Student: The target is an Fe2OG dioxygenase domain-containing protein from Bradyrhizobium.

Target sequence: MARAMKDKSCLLSEEVLTKYRIELLVKGSVVIAPQMLFTQDDIARIDQLQAEIPEEEVREGDAGDLHSVFVQRVRVDPPGHAPSNVSGTASGQIMELLESRDRSFALRKIFGASADYVVRRCQMHRMPPGSFIGIHLDAASDPDFEYSVIVQLARDFDGGEFVVYPTGYEQHVFRPPFGAVLVTTCKVRHEVKPVSSGERRSLVYFCSKRSGVNRRIIEGSNARP

Starting minibinder: MRALRVRAPEDSSIDAELTLYLDDDGNPVEVELDADPPPDNPELDALVEAALQARVDDADRRR

Backbone model:
């Protein structure tokens, strides 16, 4: 008699994780279906916690690329420093949710790693109409970034497409639905197109096998960008 | 649409074939993996690397 085994849902089987890994390697990015990594309860909890985190407008990325986005910082990793949570209990509670054992294990498999990755930076984005994130490489912020993970927190908006440029003229356009997760290698250029209606909202975090200080080199004084 | 197929080495512990489907411009549009048993991470990465190298070699032959 075959024994029925209940794993953490057949939705995250080894076969499914392998297919996500292949697509990530081939296209530079992959969309993980809703409910696979983050449940509705997880997303509701993130929404509760984010209300306690200060928001700022960001007009320029770390590489000098143009942006127009509102950012809530959860974990920061400035050059020369190890990653640290911003003050307040909400940031720590968000990080505990992101770093759960089951989620870390699934992401490790998608990253193709033998050990769990660390989260070096985490922030939330609010993108009202007219906002955008210009084309860039995430490694410009921290050379140890290997993968980004973007949780879609918005249901209804137009524009705001995530576009990845793995080679020359090749591009891939992604429109993850609410609750989906977009995983992208930090080796490829990408952008978020202007939002035309509604509001794009996401939680984004950056993963690496390396802990420790951000090795980004700042020439001369530490006059930060 | 054309296919580039890469197989695991004959002496490996897995029987695997990775197929990379390309459009007329040489861009990947679909992938298939047929493997028994399922590959571990190094085996999968090696198959994908070989398939991507086969794409590069195919592009070089067409110039």
């Amino acid at each position: 008699m075959a024994r029925a085994m209940k794993d953490k849902s057949c939705l995250l089987s080894e076969e499914v994780l392998t297919k996500y890994r292949i697509e990530l390697l081939v296209k530079g990015s992959v969309v993980i279906a809703p409910q696979m990594l983050f449940t509705q309860d997880d997303i509701a909890r993130i929404d509760q916690l984010q209300a306690e985190i200060p928001e700022e407008e960001v007009r320029e990325g770390d590489a000098g690329d143009l942006h127009s986005v509102f950012v809530q910082r959860v974990r920061v990793d400035p050059p020369g420093h190890a990653p640290s949570n911003v003050s307040g209990t909400a940031s720590g509670q968000i990080m505990e949710l992101l770093e759960s054992r089951d989620r870390s294990f699934a992401l490790r498999k998608i990253f193709g790693a033998s050990a769990d990755y660390v989260v070096r930076r985490c922030q939330m984005h609010r993108m009202p109409p007219g906002s955008f994130i210009g084309i860039h490489l995430d490694a410009a912020s921290d050379p140890d970034f290997e993968y980004s993970v973007i949780v879609q927190l918005a249901r209804d908006f137009d524009g705001g497409e995530f576009v990845v440029y793995p080679t020359g003229y090749e591009q891939h356009v992604f429109r993850p639905p609410f609750g989906a997760v977009l995983v992208t290698t930090c080796k490829v250029r990408h952008e978020v197109k202007p939002v035309s209606s509604g509001e794009r909202r996401s939680l984004v975090y950056f993963c690496s096998k390396r802990s420790g200080v951000n090795r980004r080199i700042i020439e001369g004084s530490n006059a930060r960008p | 649409m054309r296919a580039l197929r890469v197989r695991a080495p004959e002496d490996s512990s897995i029987d695997a074939e990775l197929t990379l489907y390309l459009d007329d411009d040489g861009n990947p549009v679909e992938v298939e993996l047929d493997a028994d048993p399922p590959p571990d991470n190094p085996e999968l990465d090696a198959l994908v690397e070989a398939a991507l190298q086969a794409r590069v070699d195919d592009a070089d032959r067409r110039r």

All structures and shifts in binding here are computed, not measured. What do L20P and L44V do?

Tutor: They are predicted to diminish binding sharply. Binder Leu20 originally rests against target Val26, and Leu44 against target Thr18, Arg21 and Ile22. The variant cannot be placed reliably. Proline may disrupt the strand, or valine may fall short.

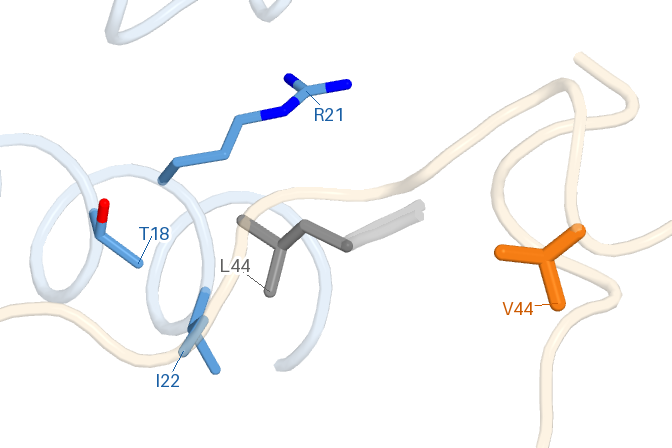
L44V overlaid on the earlier pose, old side chain gray, new orange, and target Thr18, Arg21 and Ile22 blue. These views use one predicted model apiece and draw its polar contacts as dashes; the text counts only contacts that most of the models share.

Student: Back on the starting design, what about P38D?

Tutor: It is predicted to boost binding and becomes the incumbent. Unlike proline, which had no steady contact, the binder's Asp38 makes a backbone hydrogen bond to target Thr18. Neighboring Pro37 now meets target Glu14 and Glu15, suggesting that the loop resettles.

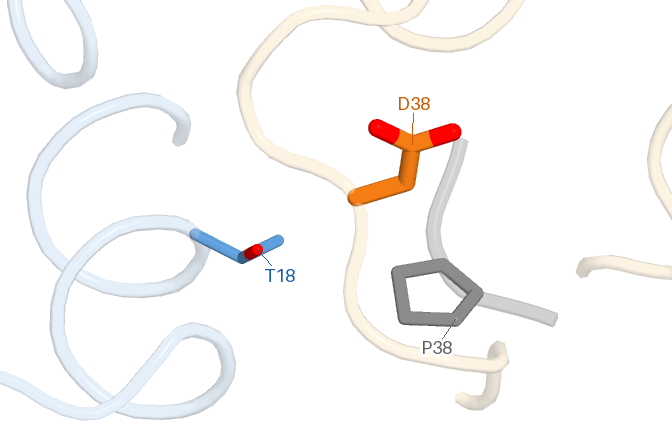
P38D beside target Thr18, with the old binder overlaid on the new pose.

Student: And V48I?

Tutor: Predicted binding diminishes greatly. The binder's helical Val48 nestles against target Ile22 and Leu25, whereas isoleucine yields no dependable pose. There may be no room for another carbon.

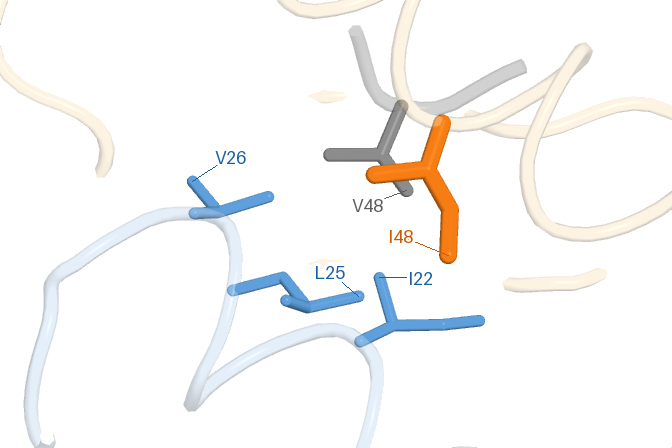
V48I with target Ile22, Leu25 and Val26.

Student: How do V31T and P39A fare?

Tutor: They are predicted to diminish binding. Binder Thr31 trades packing against target Ile22 for a hydrogen bond to Glu23. Binder Ala39 loses proline's contacts with target Leu17, Thr18 and Lys109, and the preceding loop residues also let go, which may explain the loss.

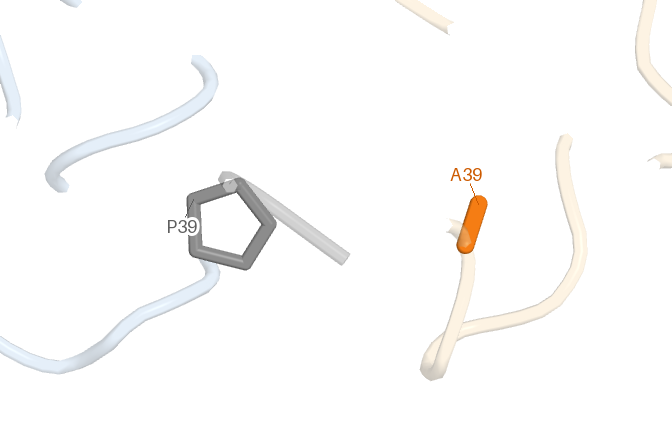
P39A, with the old binder overlaid on the new pose and no target residue close enough to draw.

Student: What about D45S?

Tutor: Predicted binding holds about level, so the incumbent stays. The binder's helix loses a salt bridge to target Arg21 and only grazes Leu25, while the backbone bond to target Thr18 shifts to binder Pro37. That bridge seems dispensable here.

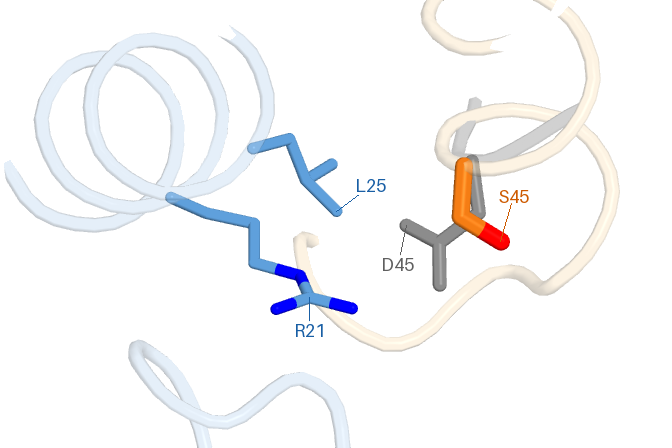
D45S with target Arg21 and Leu25.

Student: P28Y together with V29Y?

Tutor: This round is predicted to diminish binding. Binder Tyr28 keeps proline's contact with target Val26 and adds Lys27 and His172, but binder Tyr29 loses the backbone hydrogen bond to target Lys27. The extra packing may not repay that loss.

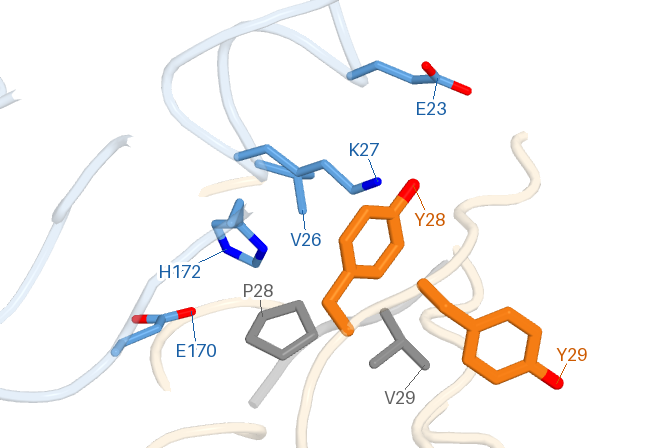
P28Y and V29Y near target Val26, Lys27 and His172.

Student: What happens with P37V and P39A?

Tutor: The pair is predicted to boost binding and is kept. Binder Val37 exchanges packing against target Glu14 and Glu15 for a backbone hydrogen bond to Thr18. Binder Ala39 retains proline's packing and adds backbone bonds to target Glu14 and Thr18. Removing prolines frees backbone NH groups, though Ala39's earlier detachment suggests that context matters.

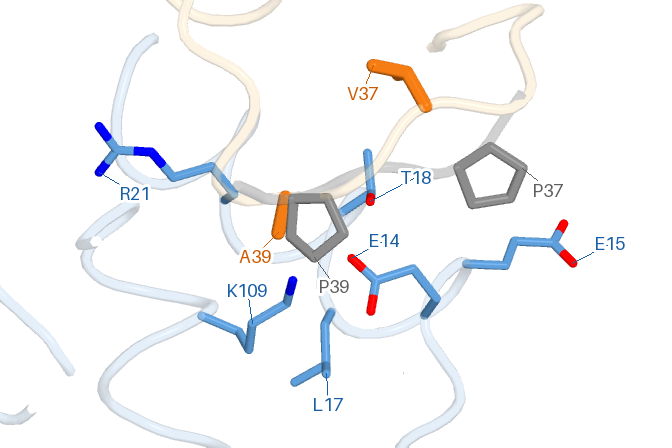
P37V and P39A with target Glu14, Glu15, Leu17, Thr18 and Lys109.

Student: And E30R with A39P?

Tutor: Binding is predicted to stay much the same, so neither is adopted. Binder position 30 has no steady contact either way. The restored proline loses alanine's backbone bonds but adds packing against target Glu14 and Arg21, perhaps compensating.

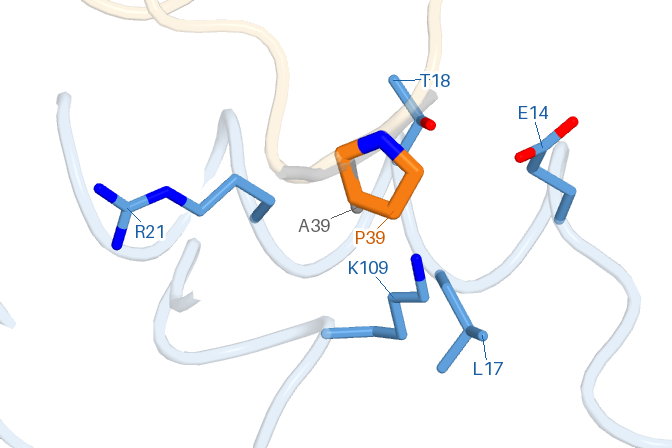
A39P with target Glu14, Leu17, Thr18, Arg21 and Lys109.

Student: How about V29Q and D40W?

Tutor: They are predicted to diminish binding severely. Binder Gln29 preserves the backbone bond to target Lys27. Binder Trp40 abandons aspartate's salt bridges with target Arg108 and Lys109 to lie against Thr18, Arg21, Ile22 and Leu25. The binder's Val37 loses its backbone bond, so bulk may be displacing the loop.

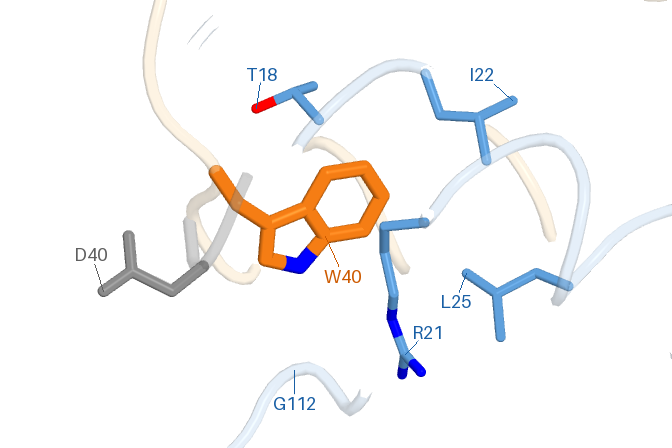
D40W near target Thr18, Arg21, Ile22 and Leu25, with the old binder overlaid on the new pose.

Student: L20F plus R55M?

Tutor: Modelled binding diminishes steeply. Binder Phe20 still touches target Val26, but uncharged methionine cannot keep arginine's salt bridge to target Glu170. Binder Asn27 and Val29 also lose contacts. Either change could be responsible.

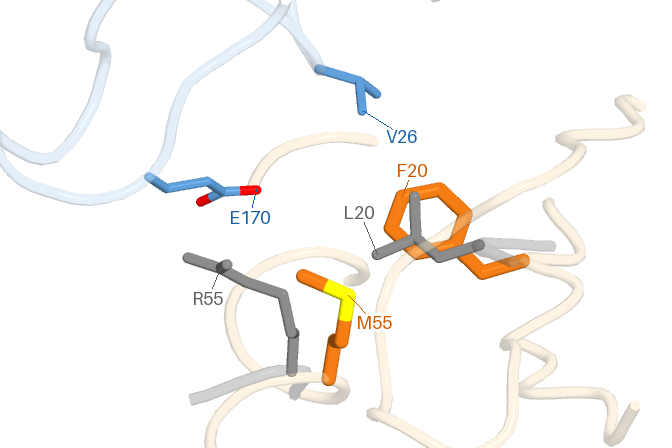
L20F and R55M with target Val26 and Glu170.

Student: What do D40S and V48W give?

Tutor: Greatly diminished binding is predicted, with no trustworthy pose. Serine removes the charge that paired with target Arg108 and Lys109. Tryptophan probably crowds target Ile22 and Leu25, where even isoleucine fares badly.

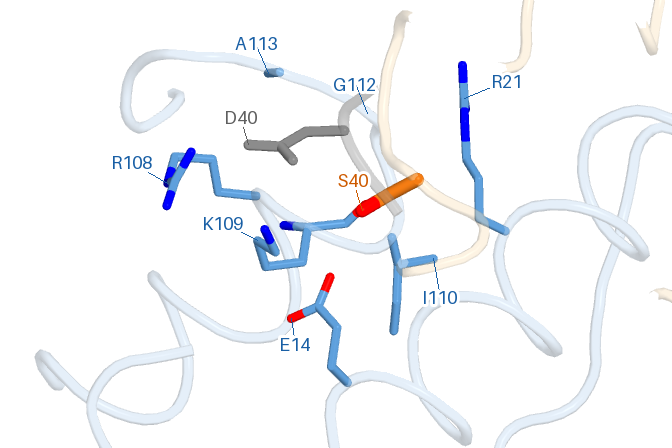
D40S overlaid on the earlier pose, near target Glu14, Arg108, Lys109 and Gly112.

Student: And D38H with D40E?

Tutor: These are predicted to diminish binding. Binder His38 still touches target Glu14, without aspartate's like charge. The binder's longer Glu40 keeps the bridge to target Lys109 but loses Arg108. Side-chain length may matter, though neither change is isolated.

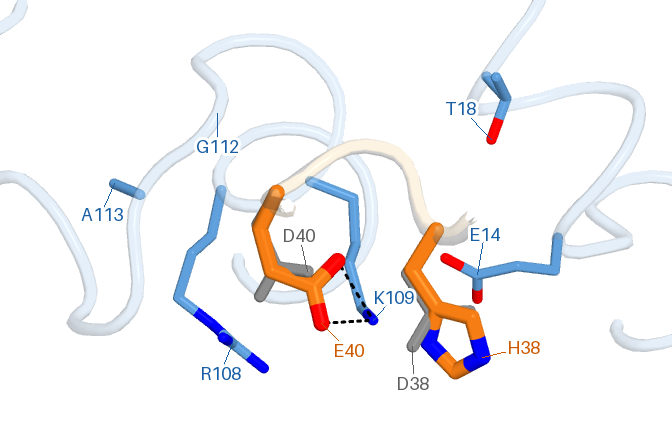
D38H and D40E with target Glu14, Arg108 and Lys109.

Student: What about E32L and R55A?

Tutor: Predicted binding diminishes. Binder Glu32 only brushed target Ile22, and leucine makes no steady contact. Alanine removes the salt bridge to target Glu170, which seems the likelier cost.

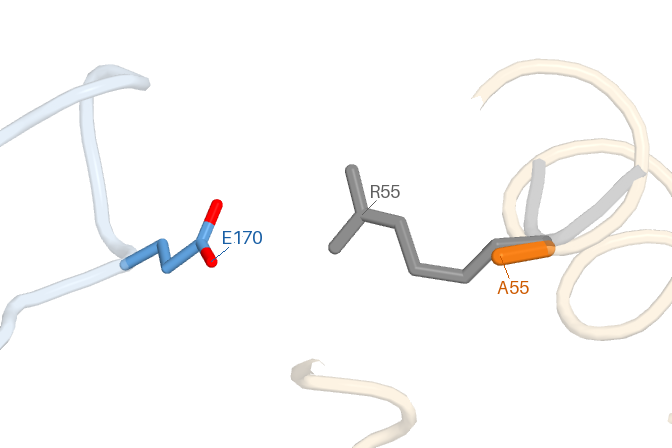
R55A with target Glu170.

Student: How do L33F and D38A do?

Tutor: They are predicted to boost binding, giving a new incumbent. On the binder's third strand, Phe33 presses against target Thr18 and Ile22, which leucine scarcely reached. Binder Ala38 removes a negative charge beside target Glu14. Fuller packing or reduced repulsion could each help.

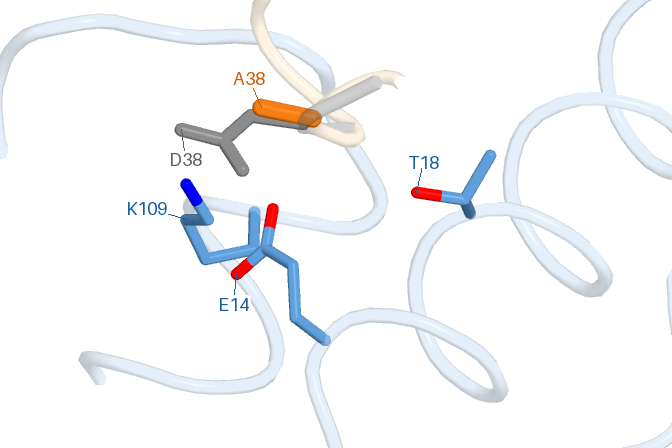
D38A with target Glu14, Thr18 and Lys109.

Student: L20V with D45H?

Tutor: This pair is predicted to diminish binding heavily, leaving the binder's placement uncertain. Valine may not reach target Val26 as leucine does, and histidine replaces the acid facing target Arg21. Serine was tolerated there, so lost charge alone seems insufficient.

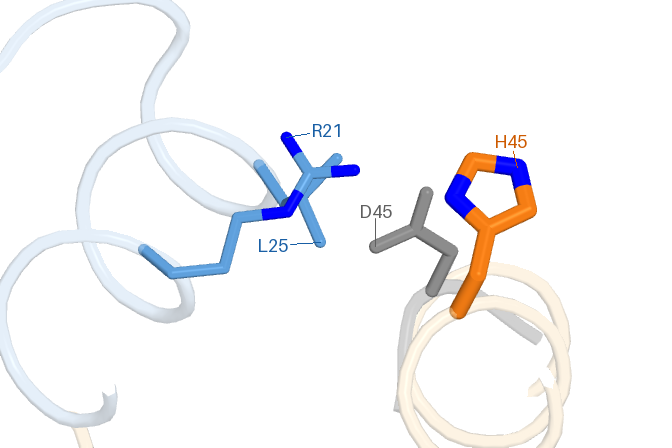
D45H with target Arg21 and Leu25.

Student: What does A38D do by itself?

Tutor: Predicted binding is essentially unchanged, and the incumbent keeps alanine. Aspartate again sits against the like-charged target Glu14, while binder Asp40 regains its bridge to target Arg108. This points to binder Phe33 as the source of the earlier gain.

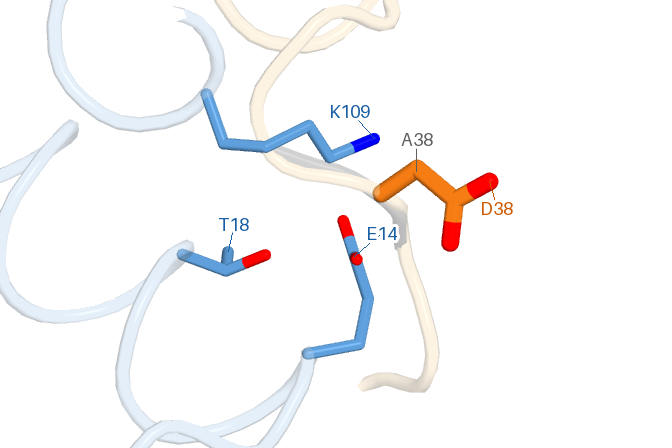
A38D with target Glu14, Thr18 and Lys109.

Student: And L44Y with R55H?

Tutor: They are predicted to diminish binding drastically, and the binder docks differently. Its residue 44 moves from target Thr18 and Ile22 to Val26 and His172, while its residue 55 leaves target Glu170 for Thr18. Added bulk and a lost bridge may both destabilize the original arrangement.

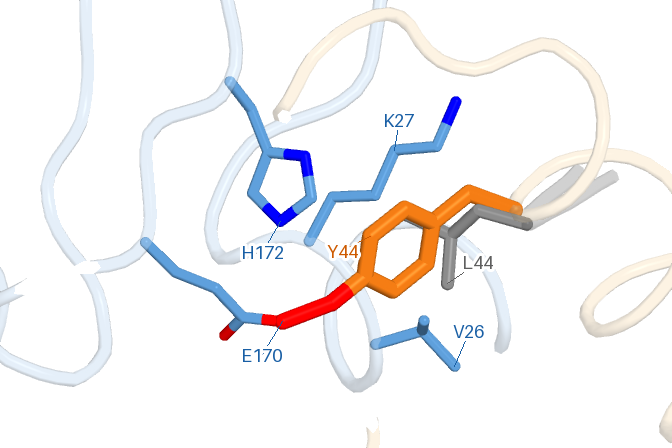
L44Y near target Val26, Lys27, Glu170 and His172, with the old binder overlaid on the new pose.

Student: What about N27K and V31T?

Tutor: They are predicted to boost binding, and both are kept. The binder's Lys27 retains asparagine's contact with target Glu170, whose charge should suit it, reaches His172 and hydrogen-bonds to the backbone of Gln171. Binder Thr31, shaped like valine but bearing a hydroxyl, bonds to target Glu23 while this time retaining both Ile22 and Val26. The credit cannot be divided.

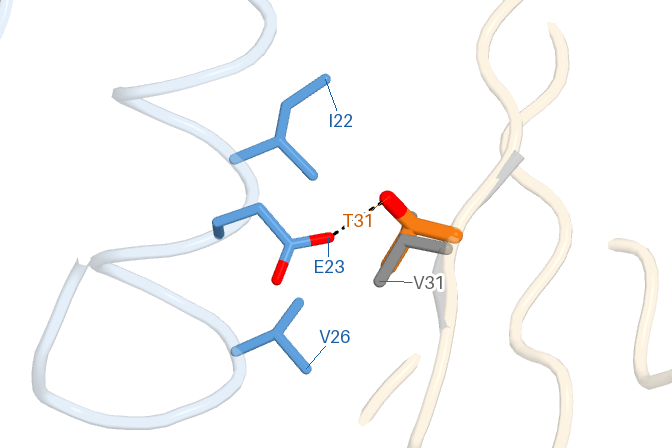
V31T with target Ile22, Glu23 and Val26.

Student: Which design is best overall?

Tutor: This incumbent, carrying N27K, V31T, L33F, P37V, P38A and P39A. Its interface is confidently modelled, and its predicted binding is far better than the starting design's.

Final sequence: MRALRVRAPEDSSIDAELTLYLDDDGKPVETEFDADVAADNPELDALVEAALQARVDDADRRR

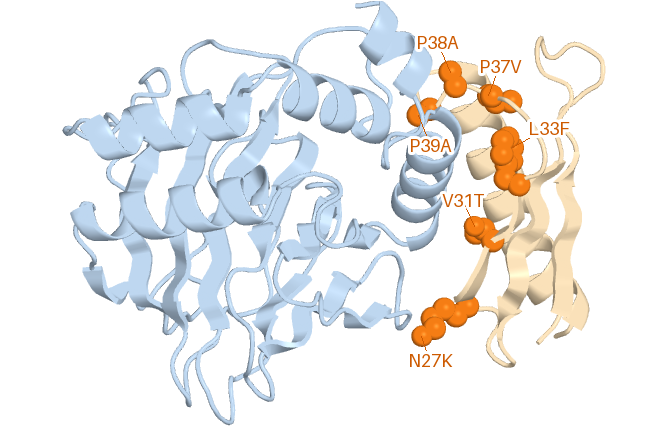
The final complex, target pale blue and binder pale orange, with side chains that differ from the start as orange spheres.

Student: So what does this target want from a binder?

Tutor: The predictions favor closely fitted, mostly nonpolar side chains over the target's helical Thr18, Ile22, Leu25 and Val26, supplied by binder Leu20, Phe33, Leu44 and Val48, with Thr31 adding a hydrogen bond. They also favor small residues at binder positions 37 and 39, where the loop makes backbone bonds to target Thr18. At the edges, they prefer complementary charges: binder Asp40 by target Lys109, and binder Lys27 and Arg55 by target Glu170.

Binder positions 38 and 45 allow some latitude. The clearest thing to avoid is enlarging binder Val48. On the evidence of paired changes only, the predictions also discourage tyrosines at binder positions 28 and 29, and replacing its Leu20, Asp40, Leu44 or Arg55.